# A minibinder for a Qipengyuania CHRD domain

A leucine lies on the face of a β-sheet in the CHRD domain-containing protein from Qipengyuania, close to a cysteine and a pair of tyrosines. This patch and its neighboring loops form the site for a helical minibinder of 82 residues. All structures and binding effects described here are computed, not measured.

Target sequence: MPTMRNTRLAATLALAALTVSPAGAQGDNLLAANLFGDQVEGGGAGERATGDFNGLYDRASGELCYYLEADGIGGDATAAHIHKGKRGSTGAEVVTLEMAEMDEACVAVEAGAIAAMLRSPEDYYVDIHTAAHRDGAVRGQLKDD

Starting binder: GFLRALFAVLDATAGASPEEQKRAVVELMEAFYRGGRNLTLRKAFFFIARYYHRHGEITEAQERLLKEAAEEFLERVRREAR

A model of the two together, with the target as the first chain:
Amino acid sequence: MPTMRNTRLAATLALAALTVSPAGAQGDNLLAANLFGDQVEGGGAGERATGDFNGLYDRASGELCYYLEADGIGGDATAAHIHKGKRGSTGAEVVTLEMAEMDEACVAVEAGAIAAMLRSPEDYYVDIHTAAHRDGAVRGQLKDD
Amino acid sequence: GFLRALFAVLDATAGASPEEQKRAVVELMEAFYRGGRNLTLRKAFFFIARYYHRHGEITEAQERLLKEAAEEFLERVRREAR
């Protein structure tokens, strides 16, 4: 008689676990942006200034977790936001992003706001501010996966 | 987009060797990001890999594989930029 040490059942269960695909597993929870100085009215921190935003939303926790980086923005970031606004427009802040010394952070975002951003990311932009560029050092529209 | 394709590749290559799976992921990164303007993608890929592992969507081994693939992809980008 085969013993319980026949691990074929355990291997089958492991493969079944691999087939679990929550909504996040399809990449439909990504909001990303490439930020540039020339996207800011007046040129921001200039043509060499860049930033990179990658956010992933977790529906269970209601949190947007993200990686935000900037280069060439002329000093330390003092604030970062997501705003509602099409390319070339300035609009209301809808998310305040953390700019502590962490390169990763999570913030709570209302589910309706996240759904709107995921549905029409091109209607929203990320920006980063510095002391020298209080109206924005760099900005870029959101995009999905 | 890239993430949807990534999960499909990970599923399709689940029975392959780690090296074969990594090669498939590198080729996918090449398809989506070849000639990309943002060469800081390493940190973005690392963040994405950590996030999906923390949330139970990929295994620890898959997280390591994604990080290794990102390093190999970006090394190719640097060589080709010469």
């Amino acid at each position: 008689m085969p013993t319980m040490r026949n691990t074929r059942l355990a291997a089958t269960l492991a493969l079944a676990a691999l087939t679990v695909s929550p909504a996040g597993a399809q990449g439909d929870n990504l909001l990303a942006a490439n930020l540039f100085g020339d996207q800011v009215e007046g040129g921001g921190a200039g043509e060499r200034a860049t930033g990179d935003f990658n956010g992933l939303y977790d529906r269970a926790s209601g949190e947007l977790c993200y990686y935000l980086e900037a280069d060439g923005i002329g000093g330390d970031a003092t604030a970062a936001h997501i705003h509602k606004g099409k390319r070339g427009s300035t609009g209301a802040e809808v998310v305040t992003l953390e700019m502590a010394e962490m390169d990763e952070a999570c913030v709570a975002v209302e589910a309706g706001a996240i759904a709107a951003m995921l549905r029409s990311p091109e209607d929203y932009y990320v920006d980063i501010h510095t002391a020298a560029h209080r109206d924005g050092a760099v900005r870029g529209q959101l995009k999905d996966d | 987009g890239f993430l949807r394709a990534l999960f499909a590749v990970l599923d399709a290559t689940a029975g392959a060797s780690p090296e074969e799976q990594k090669r498939a992921v590198v080729e996918l990164m090449e398809a989506f990001y070849r000639g990309g303007r943002n060469l800081t993608l390493r940190k973005a890929f690392f963040f994405i890999a950590r996030y999906y592992h923390r949330h139970g969507e990929i295994t620890e081994a898959q997280e390591r594989l994604l990080k290794e693939a990102a390093e190999e992809f970006l090394e190719r980008v640097r060589r080709e930029a010469r």

The binder lays its third helix across the sheet, while its first helix meets the target's loops. Each trial alters the template, meaning the best design so far. Substitutions are always in the binder, and residues of the target are marked as such.

## The loop before the third helix

Trial 1 makes Arg37Gln, at a loop position with no steady target contact. The substitution is predicted to render the binder stickier, and the variant becomes the template. Gln37 has no steady contact either, but the binder shifts: Ala44 settles against target Tyr67 and Ile48 against target Leu56, while Arg54 loses its salt bridge to target Glu104. Any benefit seems to be indirect.

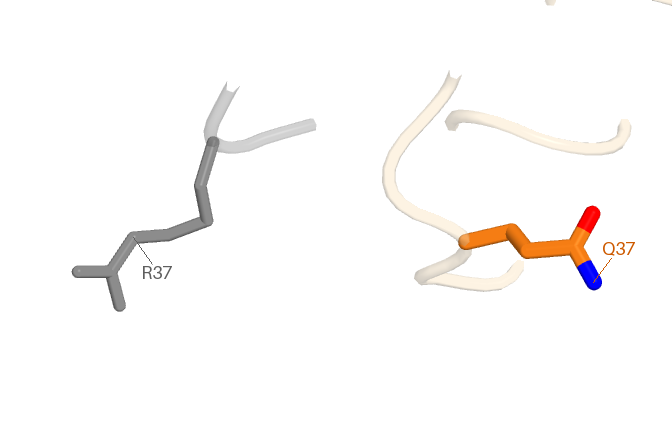
Arg37Gln, with the old side chain gray and the new one orange; target residues, blue in these close-ups, are too distant to be drawn here. Here and below, any dashes link polar atoms that lie close in one sampled model; the text counts only contacts that most of the models share.

Trial 2 combines Pro18Glu, Asn38Asp and Arg42Phe. Of the old residues, only Asn38 reaches the target, grazing its Asn34 and Lys143. The variant is predicted to bind tighter than the template and replaces it. Asp38 forms a salt bridge with target Lys143, and in the shifted pose Thr40 hydrogen-bonds to target Asp52 and Asn54. The new charge pair is a plausible cause, though no substitution is tested alone.

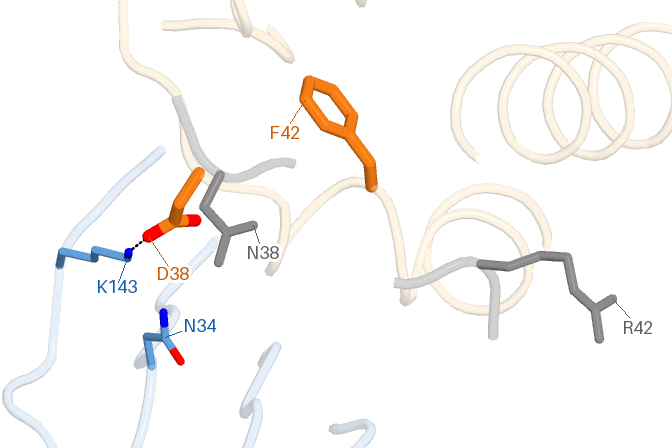
Asn38Asp and Arg42Phe, with target Asn34 and Lys143.

## The first helix and the rim of the site

Trial 3 makes Leu3Phe. Leu3 nestles against target Gly27, Leu30 and Asp145, and its backbone hydrogen-bonds to that aspartate. The substitution is predicted to weaken binding greatly, so the template stands. No reliable bound arrangement emerges, perhaps because a rigid ring cannot fit where the leucine does.

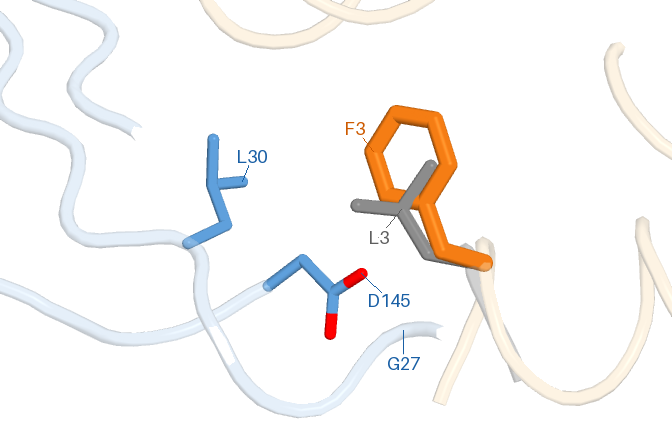
Leu3Phe, with target Gly27, Leu30 and Asp145.

Trial 4 makes Glu57Phe, replacing a loop residue that hydrogen-bonds to target Gln26. The modelled binder becomes less sticky, and the change is dropped. Phe57 rests on Gln26 but cannot supply the hydrogen bond, and Tyr52 leaves target Leu56 for Gln26. A polar partner seems to suit this glutamine better.

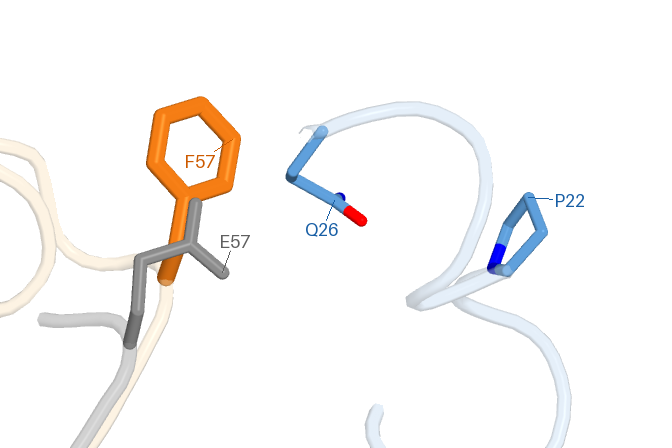
Glu57Phe, with target Pro22 and Gln26.

Trial 5 pairs Phe2Tyr with Tyr51Thr. Phe2 only brushes target Asp145, whereas Tyr51 covers target Leu56 and Cys65 and hydrogen-bonds to the backbone of target Tyr57. The variant is predicted to bind far more weakly than the template and is set aside. It has no dependable placement on the target. Losing the ring at position 51 is the likelier cause, but the substitutions are not separated.

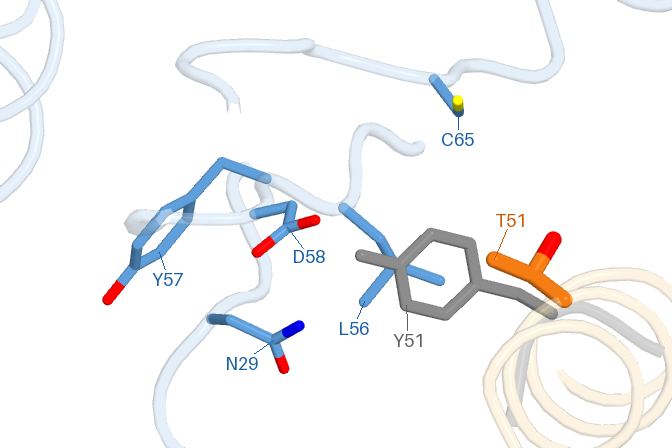
Tyr51Thr, with target Leu56, Tyr57 and Cys65.

Trial 6 makes Phe7Asp and Phe46Asp. Phe7 lies against target Gln26 and Gly27, and Phe46 against target Tyr67. Together they are predicted to leave binding about unchanged, and the template is kept. Asp7 touches target Ala23, Asp46 has no steady partner, and the backbone at Phe2 and Arg4 regains hydrogen bonds to target Asp145. Both rings appear dispensable, although the regained bonds may offset a loss.

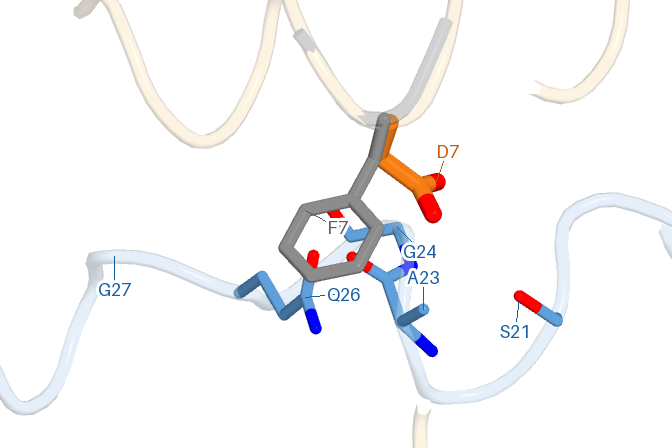
Phe7Asp, with target Ala23, Gln26 and Gly27.

## Around the target's chain end

Trial 7 makes Leu41Ser. Leu41, early in the third helix, contacts target Leu30 and the terminal Asp145. The substitution is expected to render the binder much less sticky and is not kept. The binder can no longer be placed with confidence. A small polar serine probably leaves the greasy side chain of target Leu30 poorly covered.

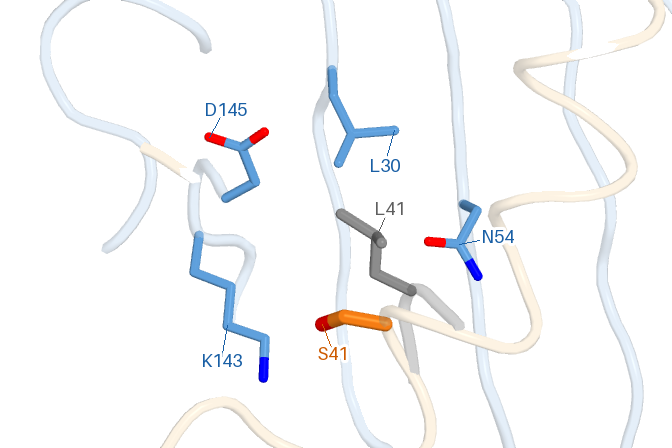
Leu41Ser, with target Leu30 and Asp145.

Trial 8 combines Gly1Leu, Gln37Val and Arg54Lys. Gly1 and Gln37 skim target Asp145, and Arg54 has no steady partner. Against the template, the variant binds more weakly in the prediction and is discarded. Leu1 reaches target Leu18 and makes a backbone hydrogen bond to Asp145, while the other positions behave as before. These contacts do not explain the decline.

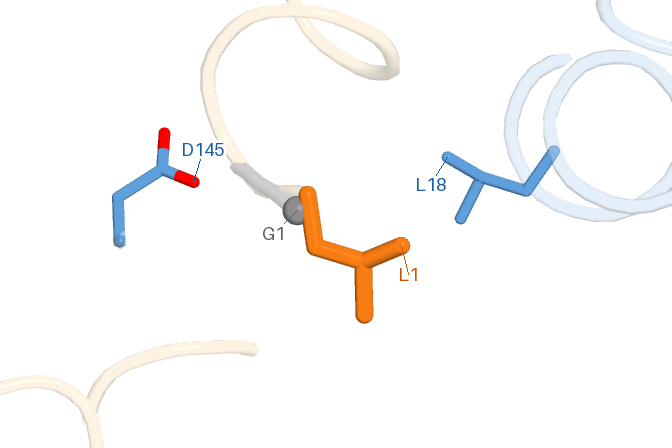
Gly1Leu, with target Leu18 and Asp145.

## The sheet face and its borders

Trial 9 makes Phe46Tyr, Phe47Ile and Tyr52Arg. Phe46 touches target Tyr67, and Phe47 spreads over target Cys65, Tyr66, Tyr67 and Glu104. Tyr52 leans on target Leu56 and hydrogen-bonds to target Asn29. The set is predicted to weaken binding sharply, leaving the template in place. No convincing complex forms. Since position 46 tolerated aspartate, suspicion falls on the rings lost at 47 and 52.

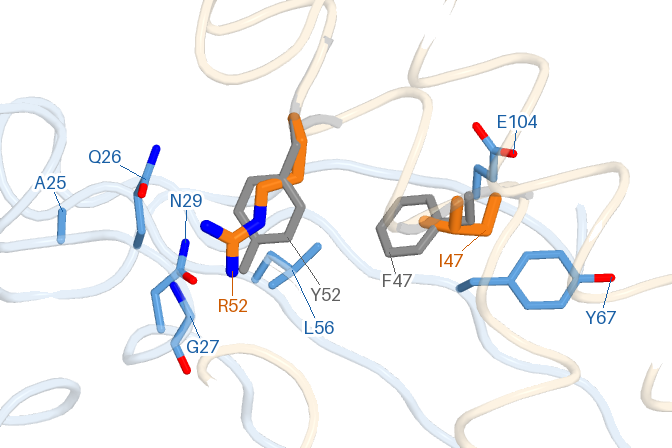
Phe47Ile and Tyr52Arg, with target Asn29, Leu56, Tyr67 and Glu104.

Trial 10 combines Leu41Asn, Phe46Asn and Glu57Gln, at positions contacting target Leu30 and Asp145, Tyr67, and Gln26, respectively. The computed binder is less sticky, and none is retained. Asn41 trades its packing for a hydrogen bond to target Asp52, Asn46 makes no steady contact, and Gln57 merely grazes Gln26. The new bond may help explain why this variant stays seated when the serine variant does not.

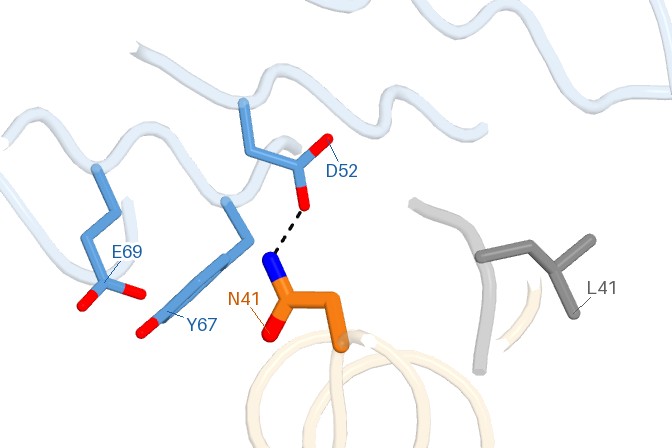
Leu41Asn, with target Asp52, Tyr67 and Glu69.

Trial 11 pairs Leu3Asn with Phe46Ser. Leu3 contacts target Gly27, Leu30 and Asp145, and Phe46 contacts target Tyr67. The variant is predicted to bind much more weakly than the template, which stays. Asn3 hydrogen-bonds to Asp145 but abandons Gly27 and Leu30, and Ser46 has no steady contact. Taken with Leu3Phe, this suggests that position 3 needs both the shape and the nonpolar character of leucine.

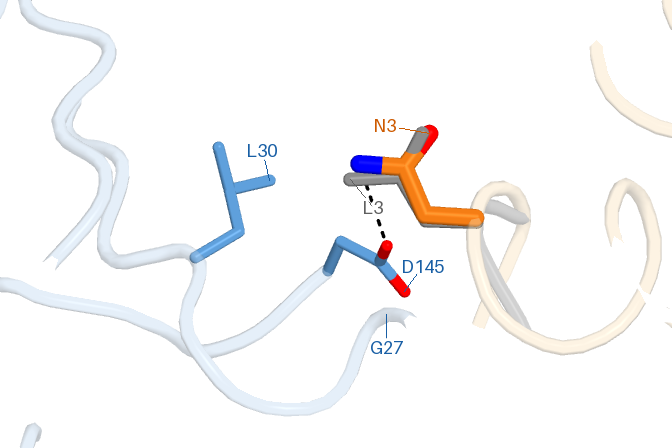
Leu3Asn, with target Gly27, Leu30 and Asp145.

Trial 12 makes Lys43Phe and Phe47Tyr. Lys43 forms a salt bridge with target Asp52, and Phe47 sits on target Cys65, Tyr66, Tyr67 and Glu104. The pair is predicted to weaken binding severely and is dropped. Phe43 finds no steady partner. Tyr47 hydrogen-bonds to the backbone of target Cys65 and Tyr66, but the binder shifts and Arg50 loses its salt bridge to target Glu104. The added hydroxyl may displace the helix, though Lys43Phe could also contribute.

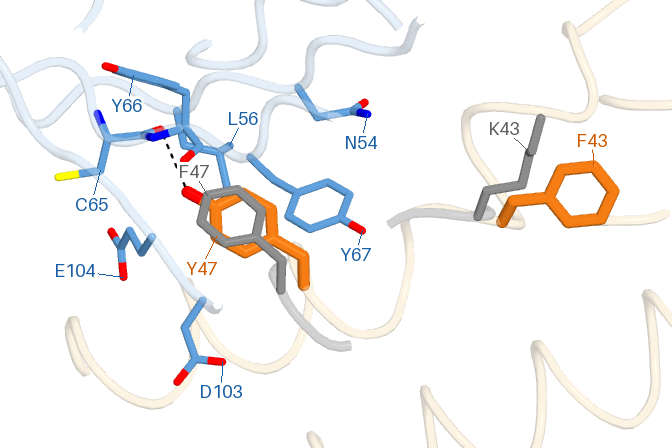
Phe47Tyr and Lys43Phe, with target Cys65, Tyr66, Tyr67 and Glu104.

## Contacts across the site

Trial 13 combines Arg4His, Leu41Lys and Glu57Ile. Arg4 forms a salt bridge with target Asp28, Leu41 contacts target Leu30 and Asp145, and Glu57 hydrogen-bonds to target Gln26. The substitutions are predicted to render the binder far less sticky and are not adopted. Its position on the target becomes uncertain. Each removes chemistry matched to its partner, so the blame cannot be apportioned.

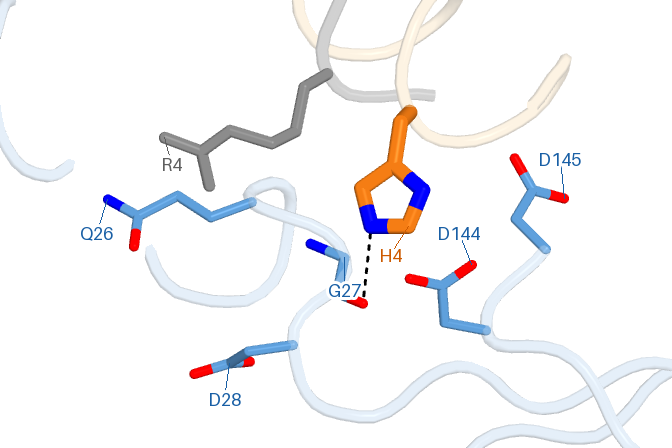
Arg4His, with target Gln26, Asp28 and Asp145.

Trial 14 makes Gln37Tyr and Tyr51Phe. Gln37 brushes target Asp145, while Tyr51 covers target Leu56 and Cys65 and bonds to the backbone of target Tyr57. Variant and template are predicted to bind about equally, so the template remains. Tyr37 hydrogen-bonds to Asp145, and Phe51 preserves the packing without the backbone bond. The ring at 51 seems to matter more than its hydroxyl, unless Tyr37 compensates.

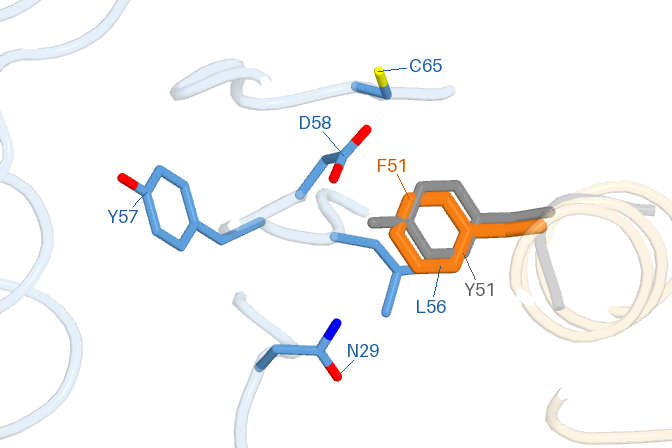
Tyr51Phe, with target Leu56, Tyr57, Asp58 and Cys65.

Trial 15 combines Phe47Leu, Ile48Ala and Glu57Ala. Phe47 lies in the patch around target Tyr67, Ile48 touches target Leu56, and Glu57 bonds to target Gln26. The set is predicted to weaken binding greatly and is discarded. No trustworthy pose results. Every side chain shrinks, which probably costs both nonpolar coverage and a polar anchor.

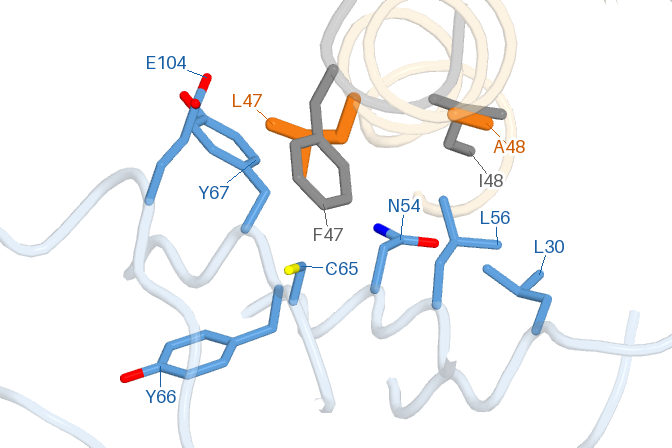
Phe47Leu and Ile48Ala, with target Leu56, Cys65 and Tyr67.

## The third helix and its polar start

Trial 16 pairs Asp38Leu with Thr40Asn. Asp38 is salt-bridged to target Lys143, and Thr40 hydrogen-bonds to target Asp52 and, through backbone, to target Asn54. The modelled binder is much less sticky, and the template stands. The variant finds no reliable seat. Leucine cannot pair with the lysine, and asparagine may fit poorly at 40.

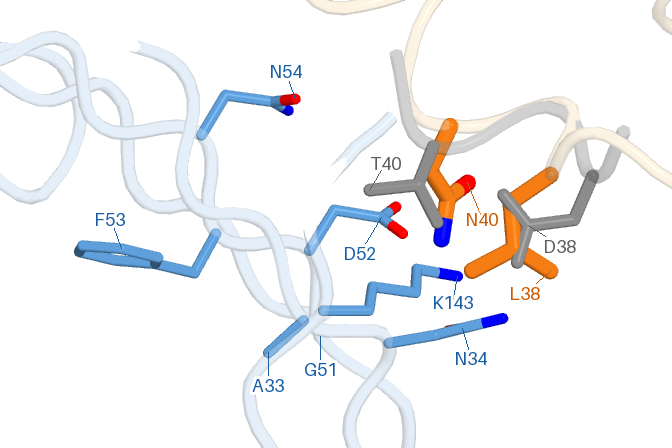
Thr40Asn and Asp38Leu, with target Asp52, Asn54 and Lys143.

Trial 17 makes Thr13Ile and Thr40Ser. Thr13 has no steady target contact, while Thr40 bonds to target Asp52 and Asn54. The variant is predicted to bind tighter and becomes the template. Ile13 remains off the interface, and Ser40 touches Asp52 without the former hydrogen bonds. Asp38 gains a bond to target Asn34 but approaches the like charge of Asp52, and Lys43 loses its salt bridge. These mixed changes explain little, and either substitution could be responsible.

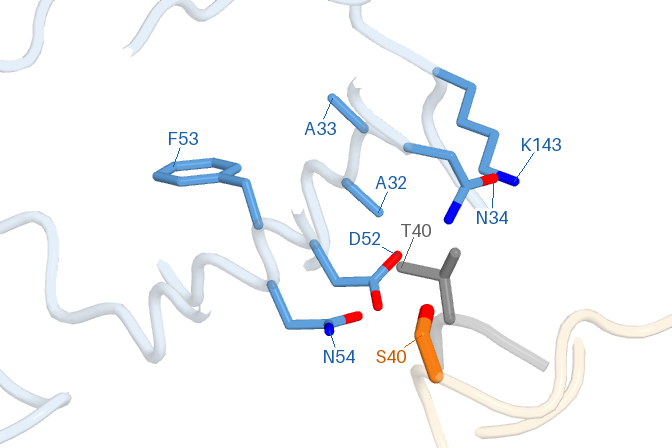
Thr40Ser, with target Asn34, Asp52 and Asn54.

Trial 18 makes Tyr51Val and Tyr52Leu. Both tyrosines contact target Leu56; Tyr51 also reaches target Cys65, and Tyr52 hydrogen-bonds to target Asn29. The pair is predicted to weaken binding substantially and is dropped. The new residues still touch Leu56, but the Asn29 bond disappears, the binder shifts, and Phe47 and Ile48 lose hold of Leu56. The broad rings probably help seat the whole helix.

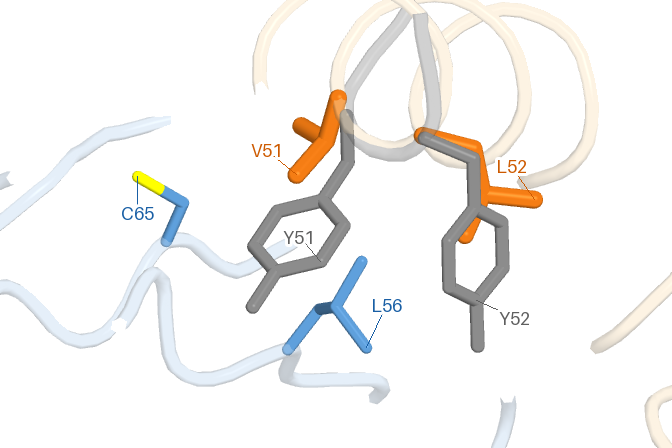
Tyr51Val and Tyr52Leu, with target Leu56 and Cys65.

Trial 19 pairs Ser40Lys with Ile48Leu. Ser40 rests against target Asp52, and Ile48 against target Leu56. The substitutions are predicted to render the binder far less sticky, so the template is kept. No credible complex emerges. Lysine may be too long here despite the nearby negative charge, or leucine's different branching may disturb the packing.

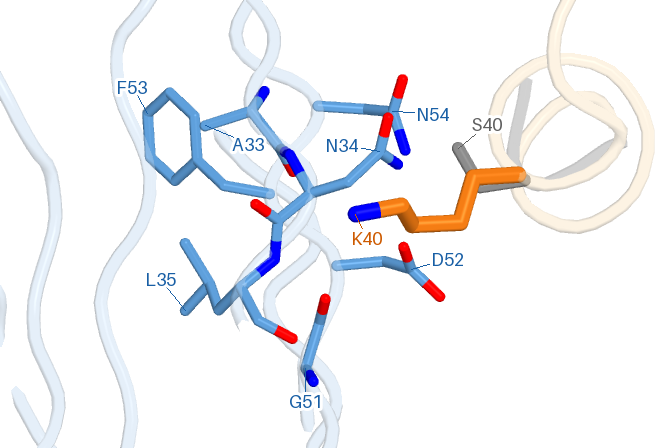
Ser40Lys, with target Asn34, Asp52 and Asn54.

## The assembled interface

The best design is the template from trial 17, carrying Thr13Ile, Pro18Glu, Arg37Gln, Asn38Asp, Thr40Ser and Arg42Phe. It is predicted to bind far better than the starting binder, and its interface is modelled with confidence.

Final binder: GFLRALFAVLDAIAGASEEEQKRAVVELMEAFYRGGQDLSLFKAFFFIARYYHRHGEITEAQERLLKEAAEEFLERVRREAR

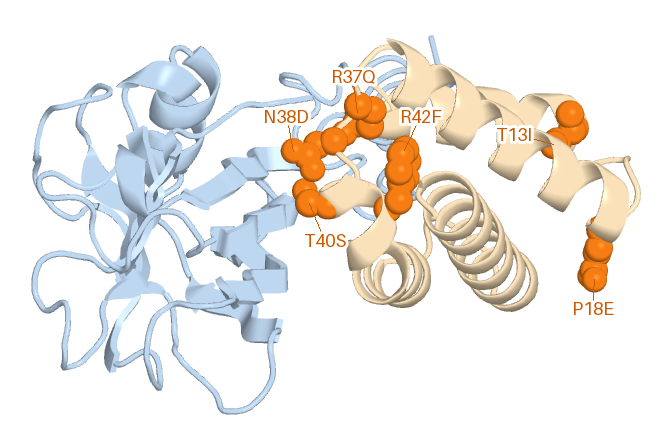
The final complex, with the target pale blue, the binder pale orange and the side chains that differ from the start as orange spheres.

## What the target wants

The predictions favor broad nonpolar coverage of target Leu56, Cys65 and Tyr67 by the binder's third helix: phenylalanine at 47, isoleucine at 48, an aromatic ring at 51, and tyrosine at 52, which also bonds to target Asn29. Leucines at binder positions 3 and 41 are favored over target Leu30, and these are the core positions best supported by single substitutions.

Around this core, the models favor binder Asp38 beside target Lys143, Glu57 beside target Gln26, and a small residue such as serine at 40. They retain the salt bridges from binder Arg4 to target Asp28 and from binder Arg50 to target Glu104. Binder positions 7 and 46 appear more permissive.

The predictions argue against shrinking the central rings, placing polar residues at binder positions 3 or 41, or adding bulk at 3 or 40. An extra hydrogen bond does not appear to repay the disruption of well-fitted packing.